# Reshaping a 70-residue minibinder against a ChbG/HpnK family deacetylase

The target is a ChbG/HpnK family deacetylase from Deinococcus.

Target sequence: MTRLAPPAPSPNPALPALGFSPTDRVVIFHADDLGMTEATVSAYRDLMEVGLLSSASVMLPCAWSPAAVQAARDVPGSDVGVHLTLTSEWDACRWRPLLTPEDPRLVDGAGFFHRRVEDARQADPGTVGRELRAQVDAALAWGLDVTHLDAHMGAAADPRYVREVVELATTRGIPLLYPRFPAAGWQAVGLDAGQAAQAEGLGQVLEQRGFPLVDHLRMLPLDQGGDHAALTLAWLRDLPAGITHFILHPARDTPELRAVASDWAGRVANYEAFRRPELRRAVEGLGVQVIGYGPLRDLLRRKLGGAA

Starting minibinder, the first parent sequence: MTLQEALDEFLSGELDNEELEFILKQKLEELIREVGDENHPDVIMLRAMYRSPKRGSKSFYIYMFMYRSR

Predicted structure:
Amino acid sequence: MTRLAPPAPSPNPALPALGFSPTDRVVIFHADDLGMTEATVSAYRDLMEVGLLSSASVMLPCAWSPAAVQAARDVPGSDVGVHLTLTSEWDACRWRPLLTPEDPRLVDGAGFFHRRVEDARQADPGTVGRELRAQVDAALAWGLDVTHLDAHMGAAADPRYVREVVELATTRGIPLLYPRFPAAGWQAVGLDAGQAAQAEGLGQVLEQRGFPLVDHLRMLPLDQGGDHAALTLAWLRDLPAGITHFILHPARDTPELRAVASDWAGRVANYEAFRRPELRRAVEGLGVQVIGYGPLRDLLRRKLGGAA
Amino acid sequence: MTLQEALDEFLSGELDNEELEFILKQKLEELIREVGDENHPDVIMLRAMYRSPKRGSKSFYIYMFMYRSR
Repeated sequence: MTRLAPPAPSPNPALPALGFSPTDRVVIFHADDLGMTEATVSAYRDLMEVGLLSSASVMLPCAWSPAAVQAARDVPGSDVGVHLTLTSEWDACRWRPLLTPEDPRLVDGAGFFHRRVEDARQADPGTVGRELRAQVDAALAWGLDVTHLDAHMGAAADPRYVREVVELATTRGIPLLYPRFPAAGWQAVGLDAGQAAQAEGLGQVLEQRGFPLVDHLRMLPLDQGGDHAALTLAWLRDLPAGITHFILHPARDTPELRAVASDWAGRVANYEAFRRPELRRAVEGLGVQVIGYGPLRDLLRRKLGGAA
Repeated sequence: MTLQEALDEFLSGELDNEELEFILKQKLEELIREVGDENHPDVIMLRAMYRSPKRGSKSFYIYMFMYRSR
């Protein structure tokens, strides 16, 4: 098999709609796992003050999600979505669905979400859909101005649940993280040819309905510390044109974080990199355009006729 | 066997997690020797792929996509 390379991209219709050219390199610097520990919430406050971090998403089943929503409401310019959660991957810190599930396969024997995605995907799509709706509705009820949806560990992005997630996003007028990959790009992440064609087709349908999609994904490492600022700059120099969803998992170095997450060192390295004002200035010097999901939500809602 | 071929075989089920990890470790060691810098961005990405849990791991699949889309 030859190495997959993206085909010559069709222009992203979100780019001109947002006022960008086809050659602009637009980046969403996104903090995953907001609310998982206190360290994620305090990191969010610090990083938004610096001004390089541009978006985050909250895990509503997690204990610090009320503090996360409050941080989003306190911090000017916040751009926070819902990190749709179906897994509880840590040994010492476990979380449960918001609803008692109709299908008991959504949880393990103790009533926690499963640790692993493959176990979580055994649950009935209707049961999953009701839980995910409850997570979004809880965020809204707490006063979070939800800008987007994405998926913790990718669990809610499973083909069995994609329709439930798309329906939730559509009915609420909230964009979702969905890449504009051609079929070859979907095959690169393990879909067979038929599944990849379906994933490509869904992306085309979502775009036709007005959903703004992202072109590229990047993620800073979780397995290793080190100079993540230098790494960020290196990756941005080679960034292709389009909208890139650039994933971080930043957290402050705290005893709680170390007790919960075995990958704490990478999370702390993400945080230390993005708290540096000199990284923000260097990124500005590269000519990349930094946005959150708010403008994407505005595009979606205009297309939907303001019905959301 | 190339890394691309190993990833294809893993995705098709012809390689298990341990077999893929072995190949990734070999490829990582080769890359470090070739570039002479453990902090090279390509080395960091391949190391992240090697160290990630394999099946069901968002991290692994994102790093694999990043590798394949370069």

The structures and binding effects described here are plausible, but all of them are computed predictions, not measurements.

## 1. Q to F at position 4, R to N at position 47

What happens when helix 1 gains an aromatic ring and helix 3 gives up a long, charged side chain? In the parent sequence, binder Q4 only grazes target R3, while binder R47 hydrogen-bonds to target Q224 and rests against it.

The double mutant is expected to be a much weaker binder, so the parent sequence stands. The model no longer finds a confident placement for it. Asparagine is shorter than arginine and may not keep R47's contact with Q224, though the pair can't be separated.

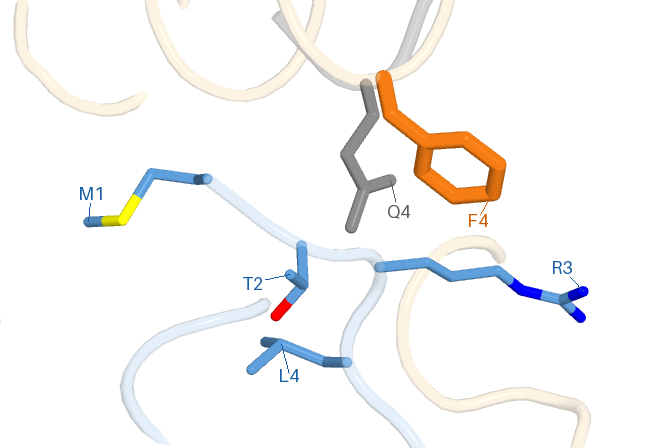
Q to F at position 4, with the old side chain in gray, the new one in orange and target residues including R3 and L4 in blue. Throughout, dashed lines are the polar contacts of just the one model drawn; the text goes by what most predictions agree on, which may be fewer bonds.

## 2. M to K at position 64, M to H at position 66

Can two methionines on helix 4 be traded for more polar side chains? Binder M64 sits against target V189, and binder M66 against target R218 and W235.

Predicted binding is sharply reduced, and the parent sequence is kept. No reliable pose emerges. A likely reason is polarity: lysine and histidine are poorer partners than methionine for nonpolar surface such as V189 and W235.

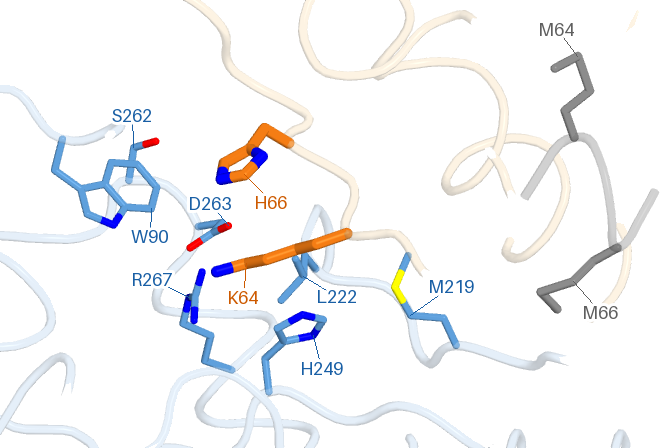
M to K at position 64 and M to H at position 66, near target residues M219, L222 and H249.

## 3. Y to L at position 61, I to V at position 62

Does helix 4 need these exact side chains, or will other hydrophobic ones do? Binder Y61 packs against target V189, and its neighbor I62 against target M219.

The mutations are predicted to diminish binding by a wide margin, so neither is carried forward. The modelled complex loses its confident arrangement. Both replacements are still hydrophobic, and the contacts alone don't explain so large a drop.

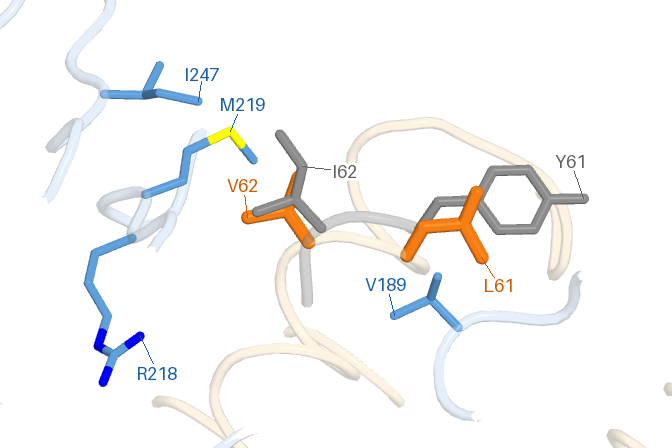
Y to L at position 61 and I to V at position 62, beside target residues V189 and M219.

## 4. R to H at position 55, S to F at position 69

Do positions away from the main contacts matter? Binder R55 lies in the loop before helix 4 and S69 near that helix's far end. Neither has a steady contact with the target.

Even so, the pair is expected to hurt binding badly, and the parent sequence remains in place. The model can't place the variant with confidence. With no steady contacts to lose, the interface offers no clear explanation.

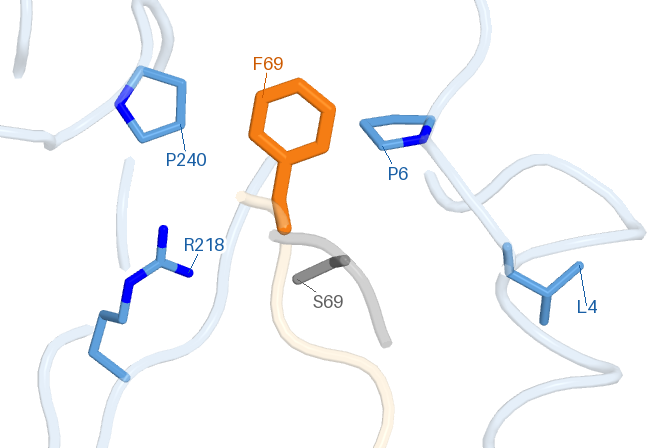
S to F at position 69, with target residues L4, P6, R218 and P240.

## 5. M to K at position 66, R to M at position 68

What if a positive charge moves along helix 4, arriving at 66 and leaving 68? Binder M66 packs on target R218 and W235, while binder R68 makes only slight contact with target R3 and A188.

Predicted binding is far weaker, and the parent sequence is unchanged. Again, no dependable pose appears. Lysine at 66 would bring a positive charge close to target R218, also positive, which may contribute.

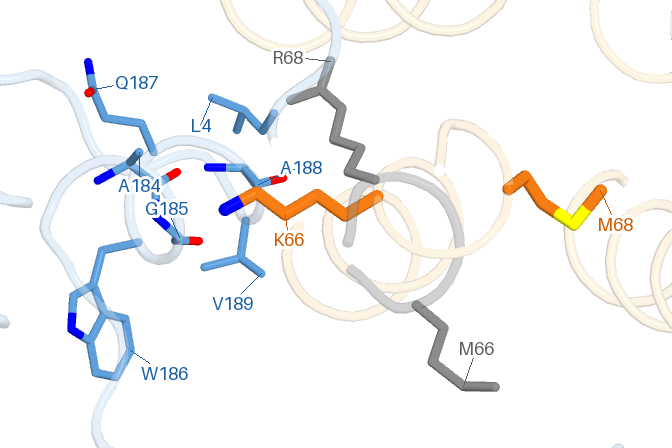
M to K at position 66 and R to M at position 68, near target residues L4, Q187 and A188.

## 6. L to I at position 11, K to P at position 58

Is a salt bridge at the start of helix 4 worth keeping? Binder K58 pairs with target D32 and also packs on target M153. On helix 1, binder L11 rests against target G190.

This double mutant is expected to be a stronger binder, and both mutations enter the parent sequence. I11 still packs on G190 and P58 on M153, while the salt bridge to D32 is gone. Proline is often well tolerated near the start of a helix, which may help here, but the two mutations weren't tested apart.

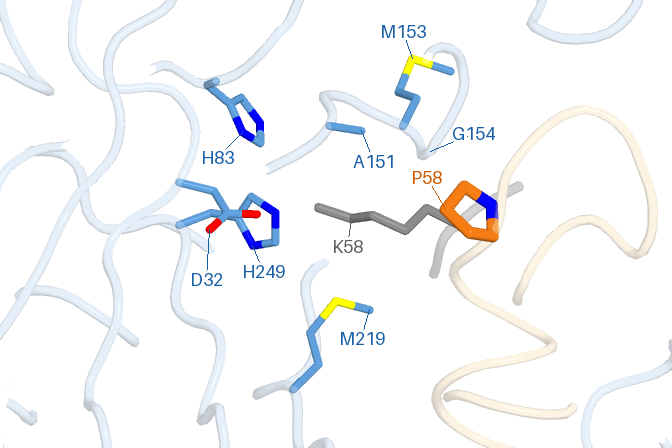
K to P at position 58, with target residues D32 and M153.

## 7. R to D at position 47, Y to Q at position 61

Can R47 reverse its charge while Y61 loses its ring? Binder R47 hydrogen-bonds to target Q224 and packs on it, and binder Y61 lies against target V189 and G190.

Predicted binding is reduced, and the parent sequence holds. D47 still packs on Q224 but without the hydrogen bond, and Q61 has only light contact with V189 and L191. Polar glutamine probably covers nonpolar V189 less well than tyrosine does.

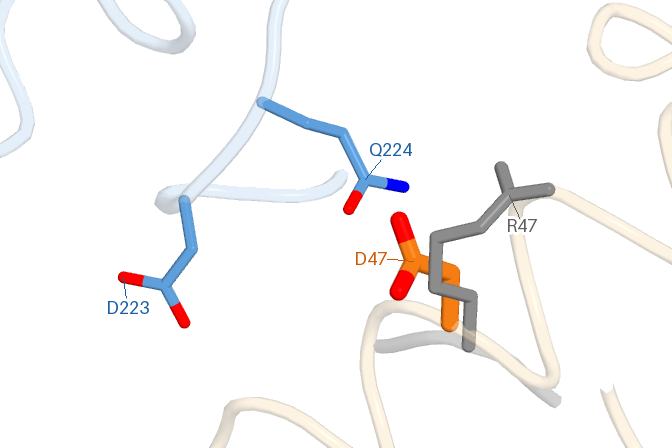
R to D at position 47, facing target residues D223 and Q224.

## 8. E to Y at position 5, M to K at position 66

How does lysine at 66 fare with a different partner? Binder E5, on helix 1, has no steady contact with the target. Binder M66 packs on target R218, M219 and W235.

The combination is expected to be a much weaker binder, so the parent sequence stays. The confident pose disappears. As in round 5, like charges at K66 and target R218 offer a plausible reason, though Y5 could also play a part.

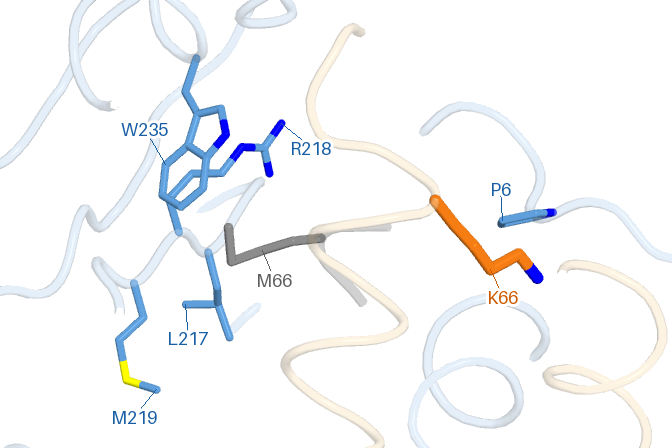
M to K at position 66, near target residues R218, M219 and W235.

## 9. A to G at position 48, P to R at position 58

What does a long, charged side chain do at 58, alongside a smaller residue on helix 3? Binder A48 lightly touches target P221, D223 and Q224, and binder P58 packs on target M153.

The pair is predicted to diminish binding severely, and it is dropped. R58 now only brushes M153, and G48 only Q224. Elsewhere, binder Y63 gains hydrogen bonds to D223 and Q224 but leaves M219, and binder R51 no longer packs on D223. Charged arginine may simply suit nonpolar M153 less well.

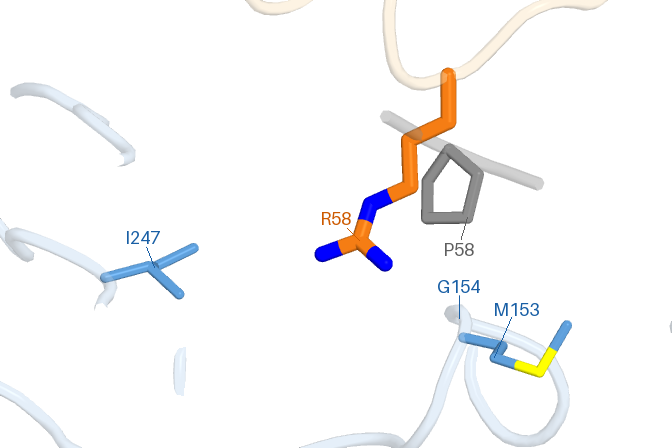
P to R at position 58, with target residues M153, G154 and I247.

## 10. A to I at position 48, M to L at position 64

Would a bulkier residue at 48 make better use of the nearby surface? Binder A48 has light contact with target P221, D223 and Q224, and binder M64 packs on target V189.

Predicted binding is weaker, and the parent sequence is retained. I48 does pack on P221 and W235, and its backbone hydrogen-bonds to Q224. But the pose shifts: binder P41 loses its packing on L231, I44 and R47 lose their hydrogen bonds to Q224, and L64 only skims A188. The extra bulk at 48 may be what displaces the helix.

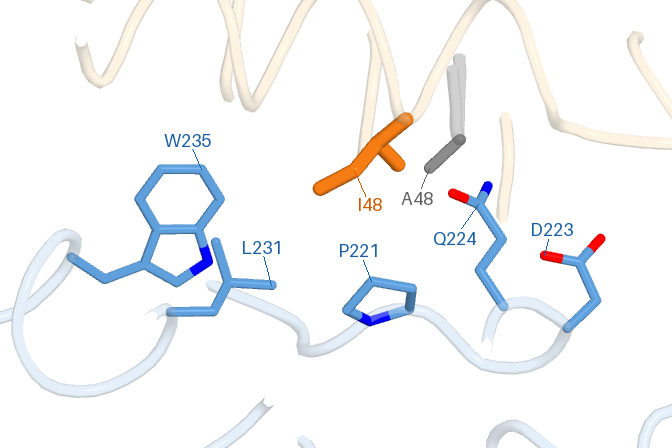
A to I at position 48, among target residues P221, Q224, L231 and W235.

## 11. S to D at position 59, Y to S at position 61

Can helix 4 take a negative charge at 59 and a small polar residue at 61? Binder S59 lightly touches target M219, and binder Y61 packs on target V189 and G190.

Predicted binding is essentially unchanged, so the parent sequence is not replaced. D59 packs on M219, while S61 stays against V189 and its side chain hydrogen-bonds to that residue's backbone. This new bond may offset the lost ring.

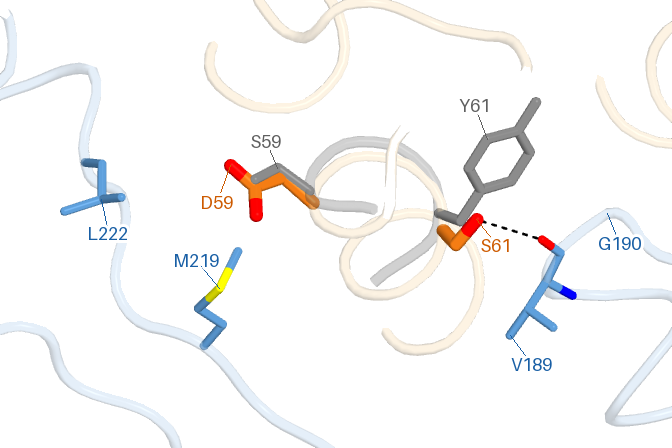
S to D at position 59 and Y to S at position 61, near target residues V189, G190 and M219.

## 12. S to Y at position 59, F to L at position 65

What if an aromatic ring appears at 59 while another leaves 65? Binder S59 makes only slight contact with target M219. Binder F65 packs on target F181, V189 and L217.

Predicted binding is improved, and both mutations join the parent sequence. Y59 now packs on M153, M219, L222 and H249, while L65 keeps all of F65's packing partners. The large aromatic surface of Y59 is a likely contributor, though the two mutations were only tested together.

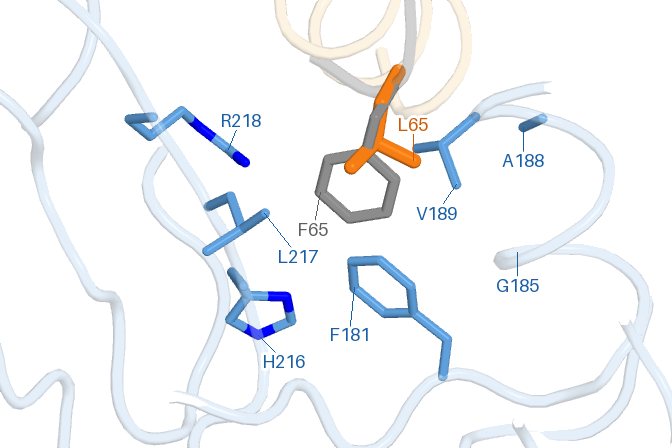
F to L at position 65, surrounded by target residues F181, V189 and L217.

## 13. R to V at position 55, S to A at position 57

Can the loop before helix 4 do without its polar side chains? Binder R55 lightly touches target E118, and binder S57 lightly touches target M153.

The change is expected to hurt binding greatly, and the parent sequence stays put. The model loses confidence in the pose. Valine removes a positive charge near negatively charged E118, which may matter even though the contact was slight.

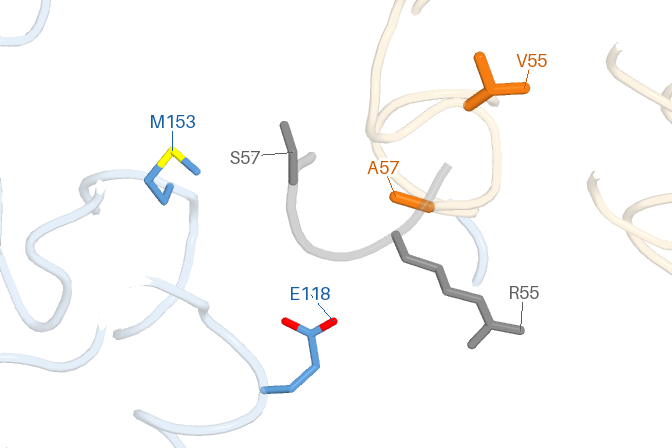
R to V at position 55 and S to A at position 57, near target residues E118 and M153.

## 14. P to I at position 41, R to G at position 51

How much rests on the two ends of helix 3's contact surface? Binder P41 packs on target L231 and A234, and binder R51 forms a salt bridge with target D223.

The double mutant is expected to be a far weaker binder and is set aside. No trustworthy placement remains. Glycine has no side chain with which to pair with D223, a plausible cause, but P41 changed as well.

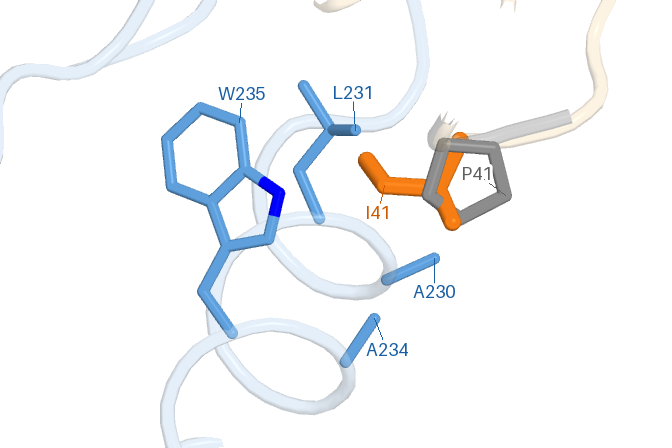
P to I at position 41, beside target residues L231, A234 and W235.

## 15. M to L at position 45, Y to F at position 61

Does Y61 need its hydroxyl group, and can M45 become leucine? Binder M45 packs on target W235, and binder Y61 on target V189 and G190.

The pair is predicted to boost binding, and both mutations are carried forward. L45 stays on W235, and F61 stays on V189 but no longer packs on G190. The contacts explain little of the gain. Phenylalanine, being less polar, may suit V189 better.

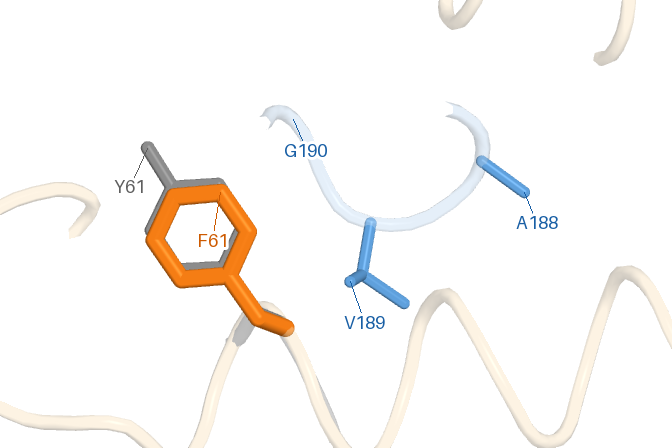
Y to F at position 61, with target residues A188, V189 and G190.

## 16. M to T at position 64, L to K at position 65

Can this stretch of helix 4 become more polar? Binder M64 packs on target V189, and binder L65 on target F181, V189 and L217.

Predicted binding is reduced, and the parent sequence is kept. T64 only grazes A188 and V189, and K65 loses L217. Binder I62 gains packing on R218, but G56 loses its backbone hydrogen bond to E118 and Y63 its packing on P221. Shorter, more polar threonine and charged lysine probably suit this nonpolar patch poorly.

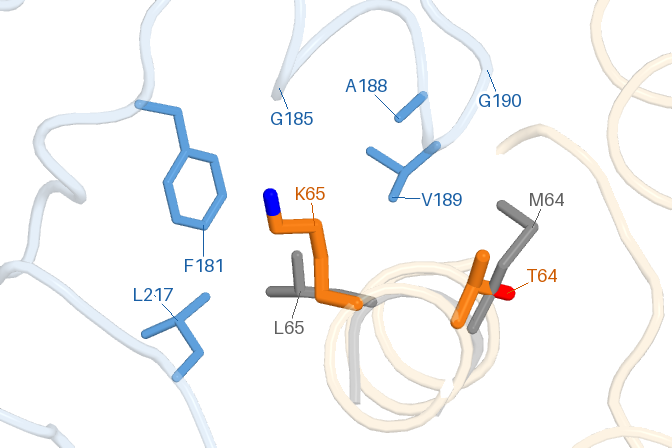
M to T at position 64 and L to K at position 65, near target residues F181, V189 and L217.

## 17. A to Q at position 48, M to T at position 64

How does threonine at 64 fare when 48 changes instead of 65? Binder A48 lightly touches target D223 and Q224, and binder M64 packs on target V189.

Predicted binding is much weaker, so the parent sequence stands. The modelled pose is no longer confident. Glutamine is larger and more polar than alanine, which may fit poorly at 48, while threonine again replaces M64's longer nonpolar side chain.

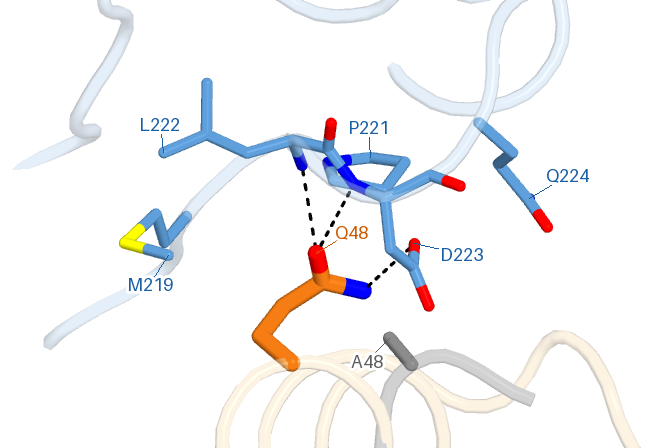
A to Q at position 48, near target residues P221, D223 and Q224.

## What this target wants from a binder

The best design overall is the parent sequence left by round 15. It differs from the start by L to I at position 11, M to L at 45, K to P at 58, S to Y at 59, Y to F at 61 and F to L at 65, and it is expected to be a far stronger binder than the starting design.

Final sequence: MTLQEALDEFISGELDNEELEFILKQKLEELIREVGDENHPDVILLRAMYRSPKRGSPYFFIYMLMYRSR

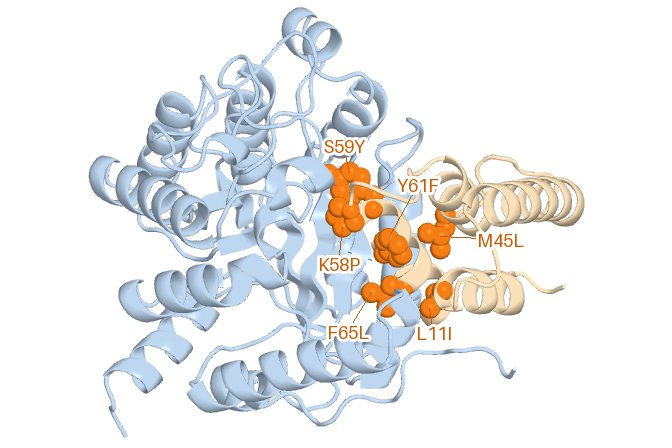
The whole final complex, with the target in pale blue, the binder in pale orange and the side chains that differ from the start shown as orange spheres.

The predictions favor a mostly nonpolar helix 4. Binder F61, M64 and L65 pack on target V189, with L65 also reaching F181 and L217. Every replacement tried at 64 came with weaker predicted binding, always alongside another mutation, so methionine is the safer choice. Position 61 is more forgiving: phenylalanine is in the best design, but serine was tolerated in round 11. At 66, methionine against R218 and W235 is favored over lysine or histidine.

Near the start of helix 4, proline at 58 and a broad aromatic at 59 suit the surface around M153, M219, L222 and H249. The salt bridge from K58 to D32 seems dispensable, while arginine at 58 is best avoided.

Helix 3 calls for a mix. P41, I44 and L45 supply nonpolar contacts to L231, A234 and W235, while R47 hydrogen-bonds to Q224 and R51 pairs with D223. Keeping both arginines is favored, as is a small alanine at 48, where glycine, isoleucine and glutamine all appeared in weaker designs.

Caution also applies beyond the main contacts. Changes at R55 coincided with large predicted losses despite its slight contact with the target. Because mutations were always made in pairs, each of these lessons is a lead to test singly, not a settled rule.